# Exploring a minibinder for a cyanobacterial ribonuclease III family protein

A lone tryptophan sits on a helix of the target, a ribonuclease III family protein from Cyanobacteriota, at a site mixing hydrophobic and polar residues. The binder has 72 residues and two helices.

Target: MAIEQNLGYFFFDKEILKQALTTPAYAIEHQLPGNQTVYQILGDRLIQMVVIELLIRYGYSEADDLESWLSQLVNPETLSQIAQFLQIDRFLRLSSDEQASDTLPDPAMLSATFQATIGGVYFDGGFRSASEVVKRLFESSFAQPEQE

Starting binder: MSRTRRERRRERRERAAEKLLKFLERMIEFFANKIAANRGSPNSPEYAAAYARFLRIYEMVRRRREREEREQ

The two are predicted to dock like this:
């Protein structure tokens, strides 16, 4: 899938990726047993931990400075914009109501899905895989999508 | 012959700042392209806001690097 190419990670269990891309509303509408939320919770913490480590390595080691930069880089708006860069909005499984608009999905939904994708990488490939995906993003080592 | 601890720390910060700037440049470029390709669409204000956000963060990183260079 193109999203795996954008992440630089190919899932062993594709059902994990599908669940990470599944909103709660879609799961209810389609009577699915799972959705992105459990992966989102873990992914949120993983992203924060990895970004904190990178900021310290970048020299942002003063507590107030670190908190300020963390809030600029890890928040729903930034994460939703990263999700757009990764083209997550194209693969997100949305309920009928969620699809009714021809505008971008809500930033909270996009950020939650990016978080769930990282949590999914953890469950599929472990902490090292998840942390490397996040590091590659913030260190600009991702292969650029050539589409569009 | 080995570099001092202060020189190594400065070099690590400079390399790290460069990586962060490169990341921000990629995000700026991505949203600049979205603005150009989507003129007049309902999503155009969101792309412009994203562009401005990453540009502000980019300038904050740049100002920090310039300040550190002066304090050399």
């Amino acid at each position: 899938m193109a999203i795996e190419q954008n992440l630089g990670y190919f899932f062993f269990d594709k059902e994990i990726l599908k669940q990470a891309l599944t909103t709660p509303a879609y799961a209810i509408e389609h009577q699915l047993p799972g959705n992105q939320t459990v992966y989102q919770i873990l992914g949120d913490r993983l992203i924060q931990m990895v970004v904190i480590e990178l900021l310290i390595r970048y020299g942002y080691s003063e507590a107030d400075d670190l908190e300020s930069w963390l809030s600029q880089l890890v928040n729903p708006e930034t994460l939703s914009q990263i999700a757009q860069f990764l083209q997550i909005d194209r693969f997100l499984r949305l309920s009928s109501d969620e699809q009714a608009s021809d505008t971008l999905p809500d930033p909270a939904m996009l950020s939650a899905t990016f978080q769930a994708t990282i949590g999914g990488v953890y469950f599929d490939g472990g902490f090292r895989s998840a942390s490397e995906v996040v590091k590659r993003l913030f260190e600009s080592s991702f292969a650029q999508p050539e589409q569009e | 012959m080995s570099r001092t601890r202060r020189e190594r720390r400065r070099e690590r910060r400079e390399r790290a700042a460069e990586k962060l700037l490169k990341f921000l440049e990629r995000m700026i470029e991505f949203f600049a392209n979205k603005i150009a390709a989507n003129r007049g669409s309902p999503n155009s204000p969101e792309y412009a806001a994203a562009y401005a956000r990453f540009l502000r963060i980019y300038e904050m990183v740049r100002r920090r690097r310039e300040r550190e260079e002066r304090e050399q």

All structures and binding outcomes here are computed, not measured. Each design makes substitutions in the reference, the best binder so far, and replaces it only by improving on it.

## Leucine 20 to asparagine

How would this substitution change predicted engagement with the target?

Result: It weakens engagement greatly. Leu20, on the first helix, rests against target Tyr58 and Leu73, while the variant has no reliable pose. A polar amide probably suits this greasy patch poorly.

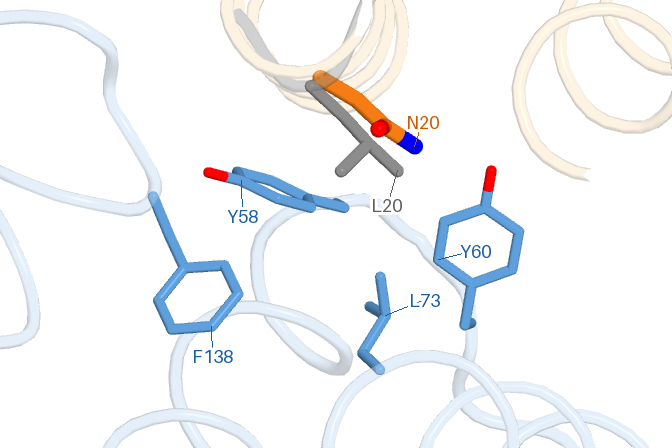
Leucine 20 to asparagine, overlaid on the earlier pose near Tyr58 and Leu73, with the old side chain gray, the new orange and target residues blue. Throughout, dashed lines are the polar contacts of just the one model drawn; the text goes by what most predictions agree on, which may be fewer bonds.

## Arginine 26 to serine

What is the expected binding outcome?

Result: Probably diminished binding. Arg26 only grazes target Phe85 and the stretch around Ser140, yet with serine the pose becomes uncertain. The longer reach may matter, though such light contacts explain little.

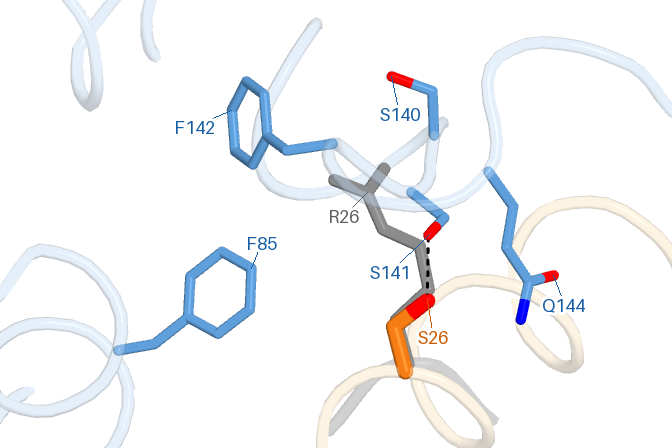
Arginine 26 to serine, near target Phe85, Ser140 and Phe142.

## Arginine 13 to lysine, leucine 20 to phenylalanine, isoleucine 57 to valine

Up, down or flat: where does predicted binding go?

Result: Far down, with no dependable pose. In the reference, Arg13 meets target Gly59, Leu20 meets target Tyr58 and Leu73, and Ile57 skims target Trp69. Phenylalanine may crowd its patch, but no substitution can be singled out.

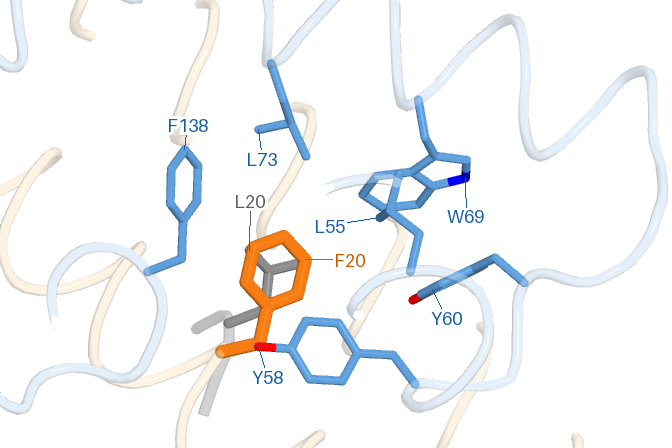
Leucine 20 to phenylalanine, among target Tyr58, Leu73 and Phe138.

## Phenylalanine 31 to tyrosine

Is this variant predicted to bind worse than the reference?

Result: No, it is about equivalent. Both rings lie against target Gln81 and Gln84. Tyrosine adds a hydrogen bond to that Gln81's backbone without evident benefit, so Phe31 stays.

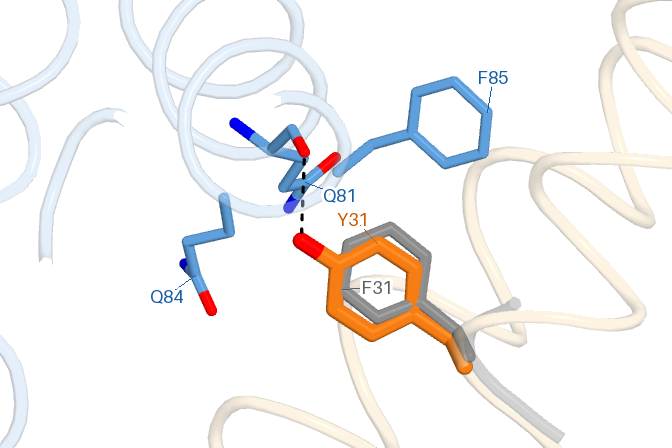
Phenylalanine 31 to tyrosine, beside target Gln81 and Gln84.

## Phenylalanine 30 to leucine, lysine 34 to glutamine, isoleucine 57 to phenylalanine

Do these substitutions push predicted affinity up or down?

Result: Sharply down, and the pose is unresolved. Removing Lys34's like charge near target Arg90 could help, but Phe30's ring against target Gln84 and Phe85 also goes, and position 57 grows near target Trp69. Their effects cannot be separated.

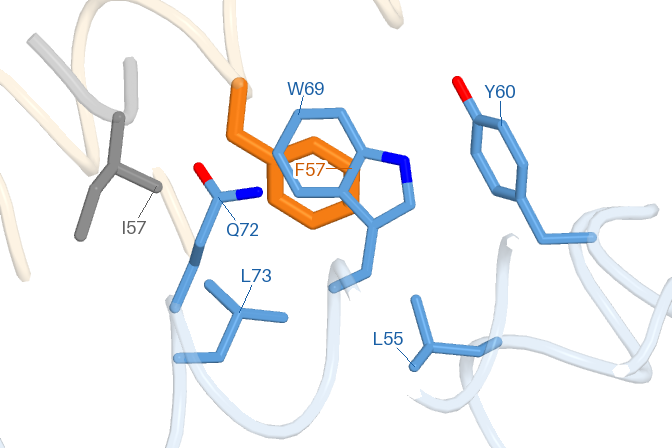
Isoleucine 57 to phenylalanine, near target Trp69, Gln72 and Leu73.

## Phenylalanine 31 to serine

How does this variant's predicted affinity compare with the reference's?

Result: It falls far short, with no trustworthy placement. Since tyrosine is tolerated here, serine is probably too small to cover target Gln81 and Gln84 as a ring does.

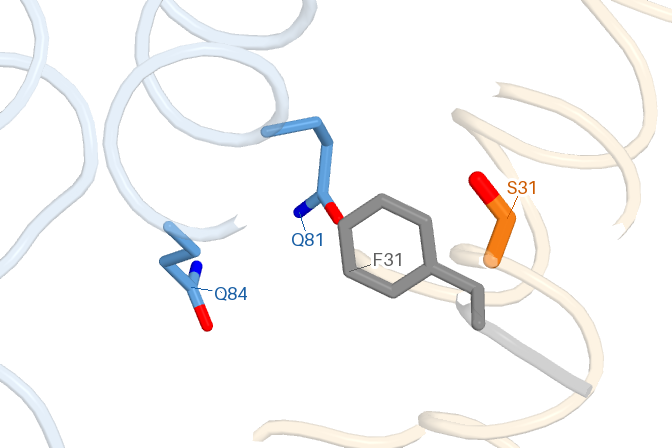
Phenylalanine 31 to serine, facing target Gln81 and Gln84.

## Phenylalanine 23 to tyrosine, phenylalanine 30 to serine, arginine 64 to lysine

How would these substitutions change modelled engagement?

Result: They weaken it greatly, leaving the pose uncertain. Phe23 nestles among target Ile82, Leu137 and Phe138, where a hydroxyl may be unwelcome. Phe30's ring by target Phe85 and Arg64's salt bridge with target Asp65 are also at stake, so the cause is unclear.

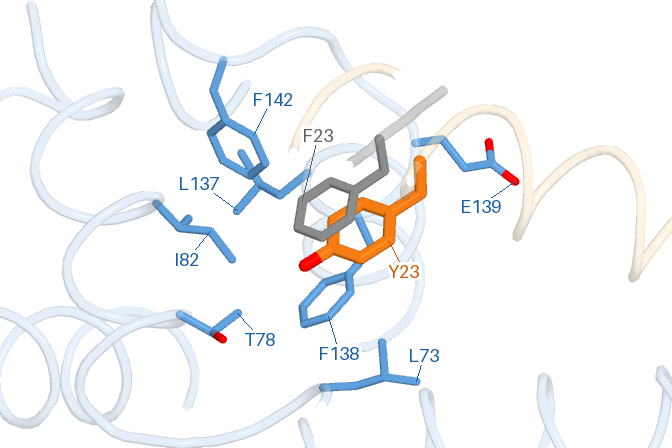
Phenylalanine 23 to tyrosine, among target Ile82, Leu137 and Phe138.

## Alanine 16 to glycine

What is the expected effect on binding?

Result: Probably improved binding, and Gly16 is carried forward. Alanine presses against target Tyr58, which glycine merely brushes. Binder Arg13 gains a backbone hydrogen bond with that tyrosine, Lys19 a salt bridge with target Glu139, and Met60 a contact with target Gln72. Losing the methyl may let the first helix settle closer.

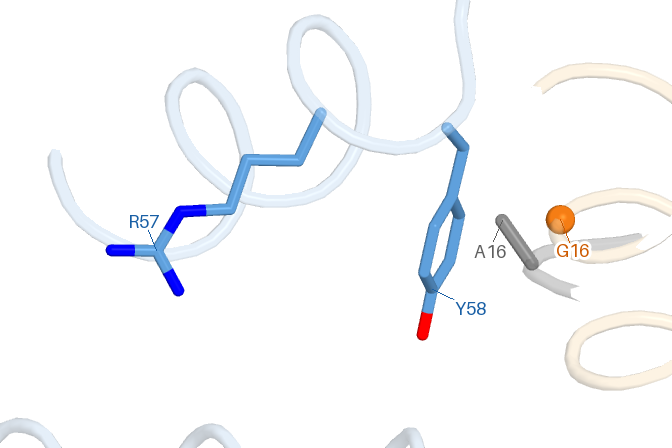
Alanine 16 to glycine, beside target Arg57 and Tyr58.

## Lysine 19 to phenylalanine

Does predicted binding go up, go down or stay flat?

Result: Down. The ring touches target Tyr58, Phe138 and Glu139 but cannot keep lysine's salt bridge to that glutamate. Binder Leu20 also loses target Tyr58, and Phe23 a hydrogen bond to target Ser140. Charge seems more useful here than added hydrophobic surface.

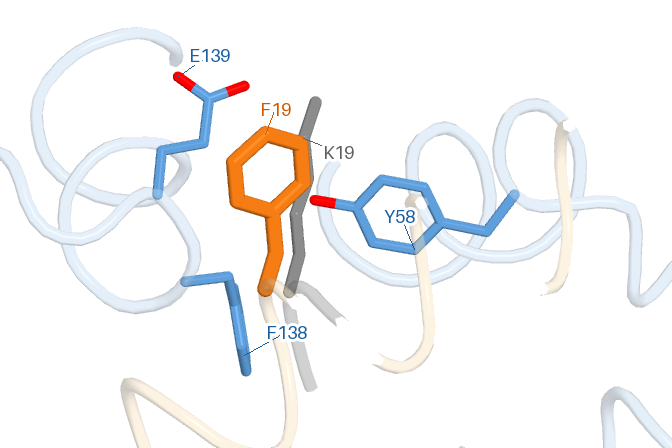
Lysine 19 to phenylalanine, near target Tyr58, Phe138 and Glu139.

## Lysine 22 to threonine

Is the modelled binding worse than the reference's?

Result: No, it is about the same. Lysine just reaches target Ser140 and threonine makes no lasting contact, suggesting a peripheral position. Lys22 stays.

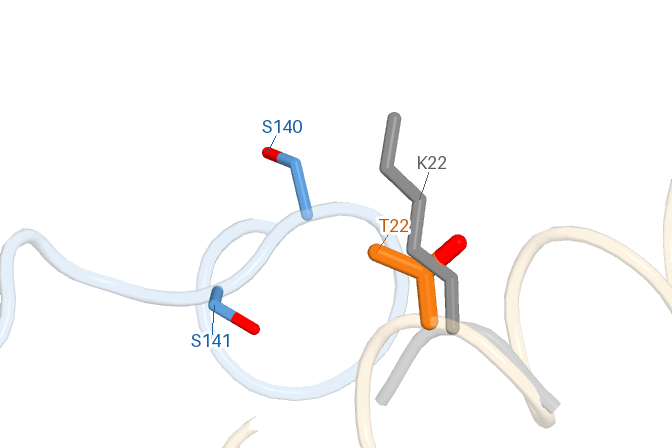
Lysine 22 to threonine, near target Ser140 and Ser141.

## Asparagine 33 to glutamate, glutamate 46 to arginine, arginine 64 to glutamate

Which way do these substitutions push predicted affinity?

Result: Up, and all three are kept. On the second helix, Glu46 hardly reaches target Leu104, whereas Arg46 hydrogen-bonds to the backbone of target Leu104 and Pro105 and leans on Pro107. Position 33 stays out of contact. Glu64 trades a salt bridge with target Asp65 for a like-charge approach, and binder Leu20 loses target Tyr58. Arg46 plausibly outweighs these costs, but is not tested alone.

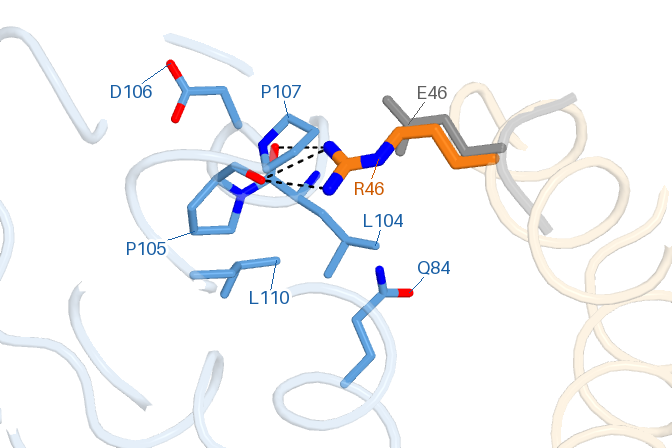
Glutamate 46 to arginine, beside target Leu104, Pro105 and Pro107.

## Tyrosine 47 to leucine

How does expected affinity compare with that of the reference?

Result: It falls short. Tyrosine rests on target Leu104, while leucine only skims target Gln84. Other contacts shift, with binder Arg53 gaining a hydrogen bond to target Gln81 but Phe54 losing target Thr78. The longer ring probably helps hold the Leu104 loop.

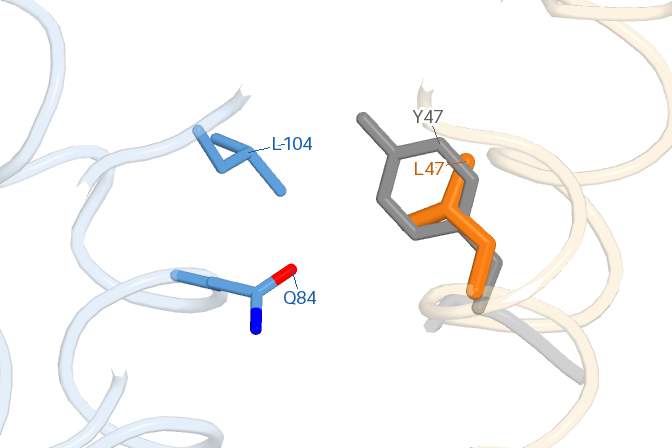
Tyrosine 47 to leucine, near target Gln84 and Leu104.

## Alanine 50 to valine

What happens to predicted engagement?

Result: It weakens greatly, and no convincing pose emerges. Ala50 sits against target Gln81, apparently leaving too little room for a branched side chain.

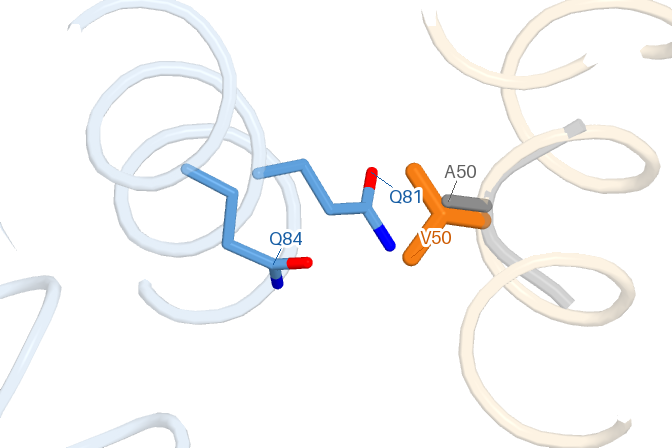
Alanine 50 to valine, overlaid on the earlier pose by target Gln81 and Gln84.

## Methionine 27 to arginine

What binding outcome is expected?

Result: Probably much diminished binding, with no reliable pose. Met27 fits against target Ile82 and Phe85, a hydrophobic spot where burying a charge is likely costly.

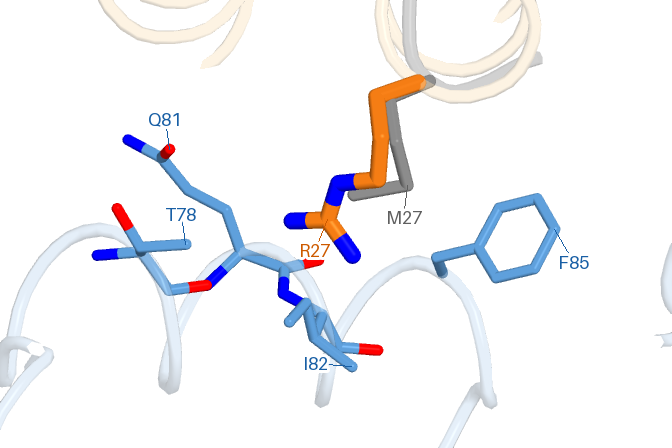
Methionine 27 to arginine, overlaid on the earlier pose by target Ile82 and Phe85.

## Phenylalanine 30 to histidine

Is the predicted effect on binding up, down or flat?

Result: About flat, so Phe30 stays. Histidine keeps the contact with target Phe85 but drops Gln84. A smaller, more polar ring seems to suffice.

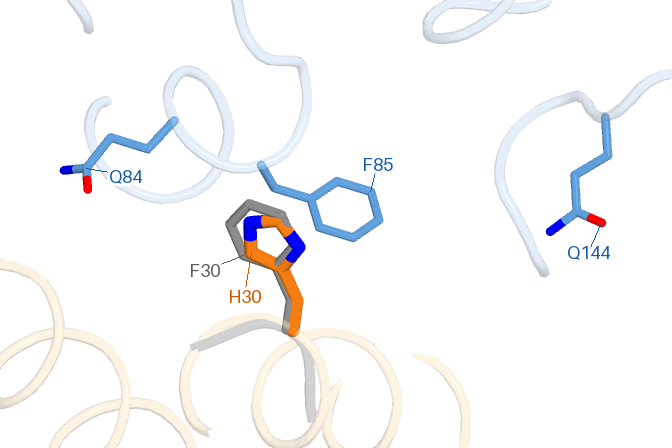
Phenylalanine 30 to histidine, beside target Gln84 and Phe85.

## Arginine 53 to asparagine

Is this variant expected to bind worse than the reference?

Result: No, it is better, and Asn53 is kept. Arginine forms a salt bridge with target Glu77 and hydrogen bonds with Asn75 and Thr78, whereas asparagine bonds to target Thr78 and Gln81. Binder Arg56 gains a hydrogen bond to target Gln72, Leu20 swaps target Leu73 for Tyr58, and Met27 loses target Ile82. The compact amide may fit this polar patch more snugly.

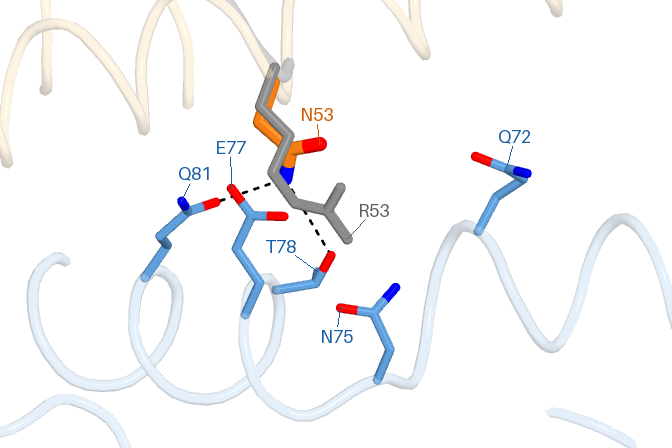
Arginine 53 to asparagine, among target Glu77, Thr78 and Gln81.

## Glutamate 33 to arginine

Does this substitution push modelled affinity up or down?

Result: Neither direction, it seems. Glutamate has no stable partner and arginine only brushes target Gln144 and Gln147, so charge here appears unimportant. Glu33 stays.

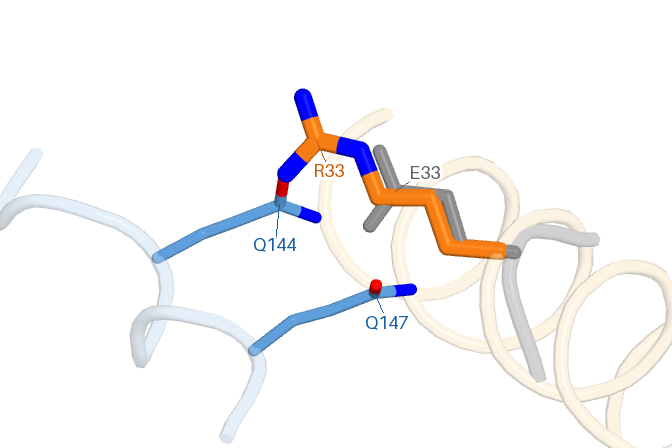
Glutamate 33 to arginine, near target Gln144 and Gln147.

## What this target wants from a binder

The best design carries Gly16, Glu33, Arg46, Asn53 and Glu64. It has a confidently modelled interface and is predicted to bind far better than the start.

Final binder: MSRTRRERRRERRERGAEKLLKFLERMIEFFAEKIAANRGSPNSPRYAAAYANFLRIYEMVRREREREEREQ

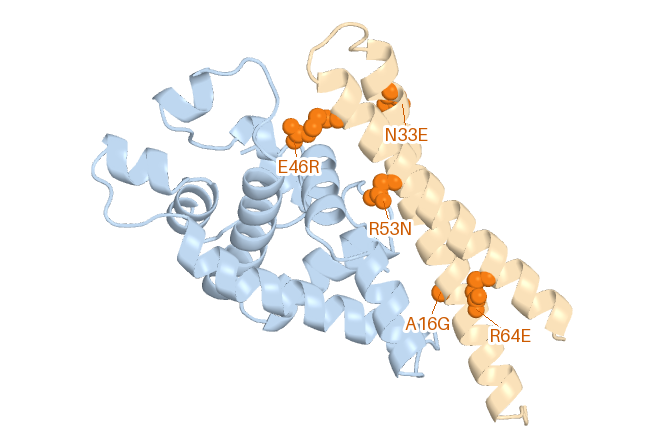
The final complex, with the target pale blue, the binder pale orange and side chains that differ from the start as orange spheres.

On the first helix, the predictions favor hydrophobic Leu20 against target Tyr58 and Met27 against target Phe85, with Phe23 in the cluster around target Phe138 throughout. Rings suit binder positions 30 and 31. Gly16 appears to leave useful room, while Lys19 and Arg26 reach toward target Glu139 and Ser140.

On the second helix, they favor Tyr47 and probably Arg46 at the target's Leu104 loop, and small Ala50 and polar Asn53 by target Gln81. Binder Phe54 covers target Thr78, and Met60 and Val61 meet the lone tryptophan, Trp69, though these three go untested.

The predictions argue against asparagine at binder position 20, a buried charge at 27, extra bulk at 50, a ring at 19, and shortening the side chains at 26, 31 or 47.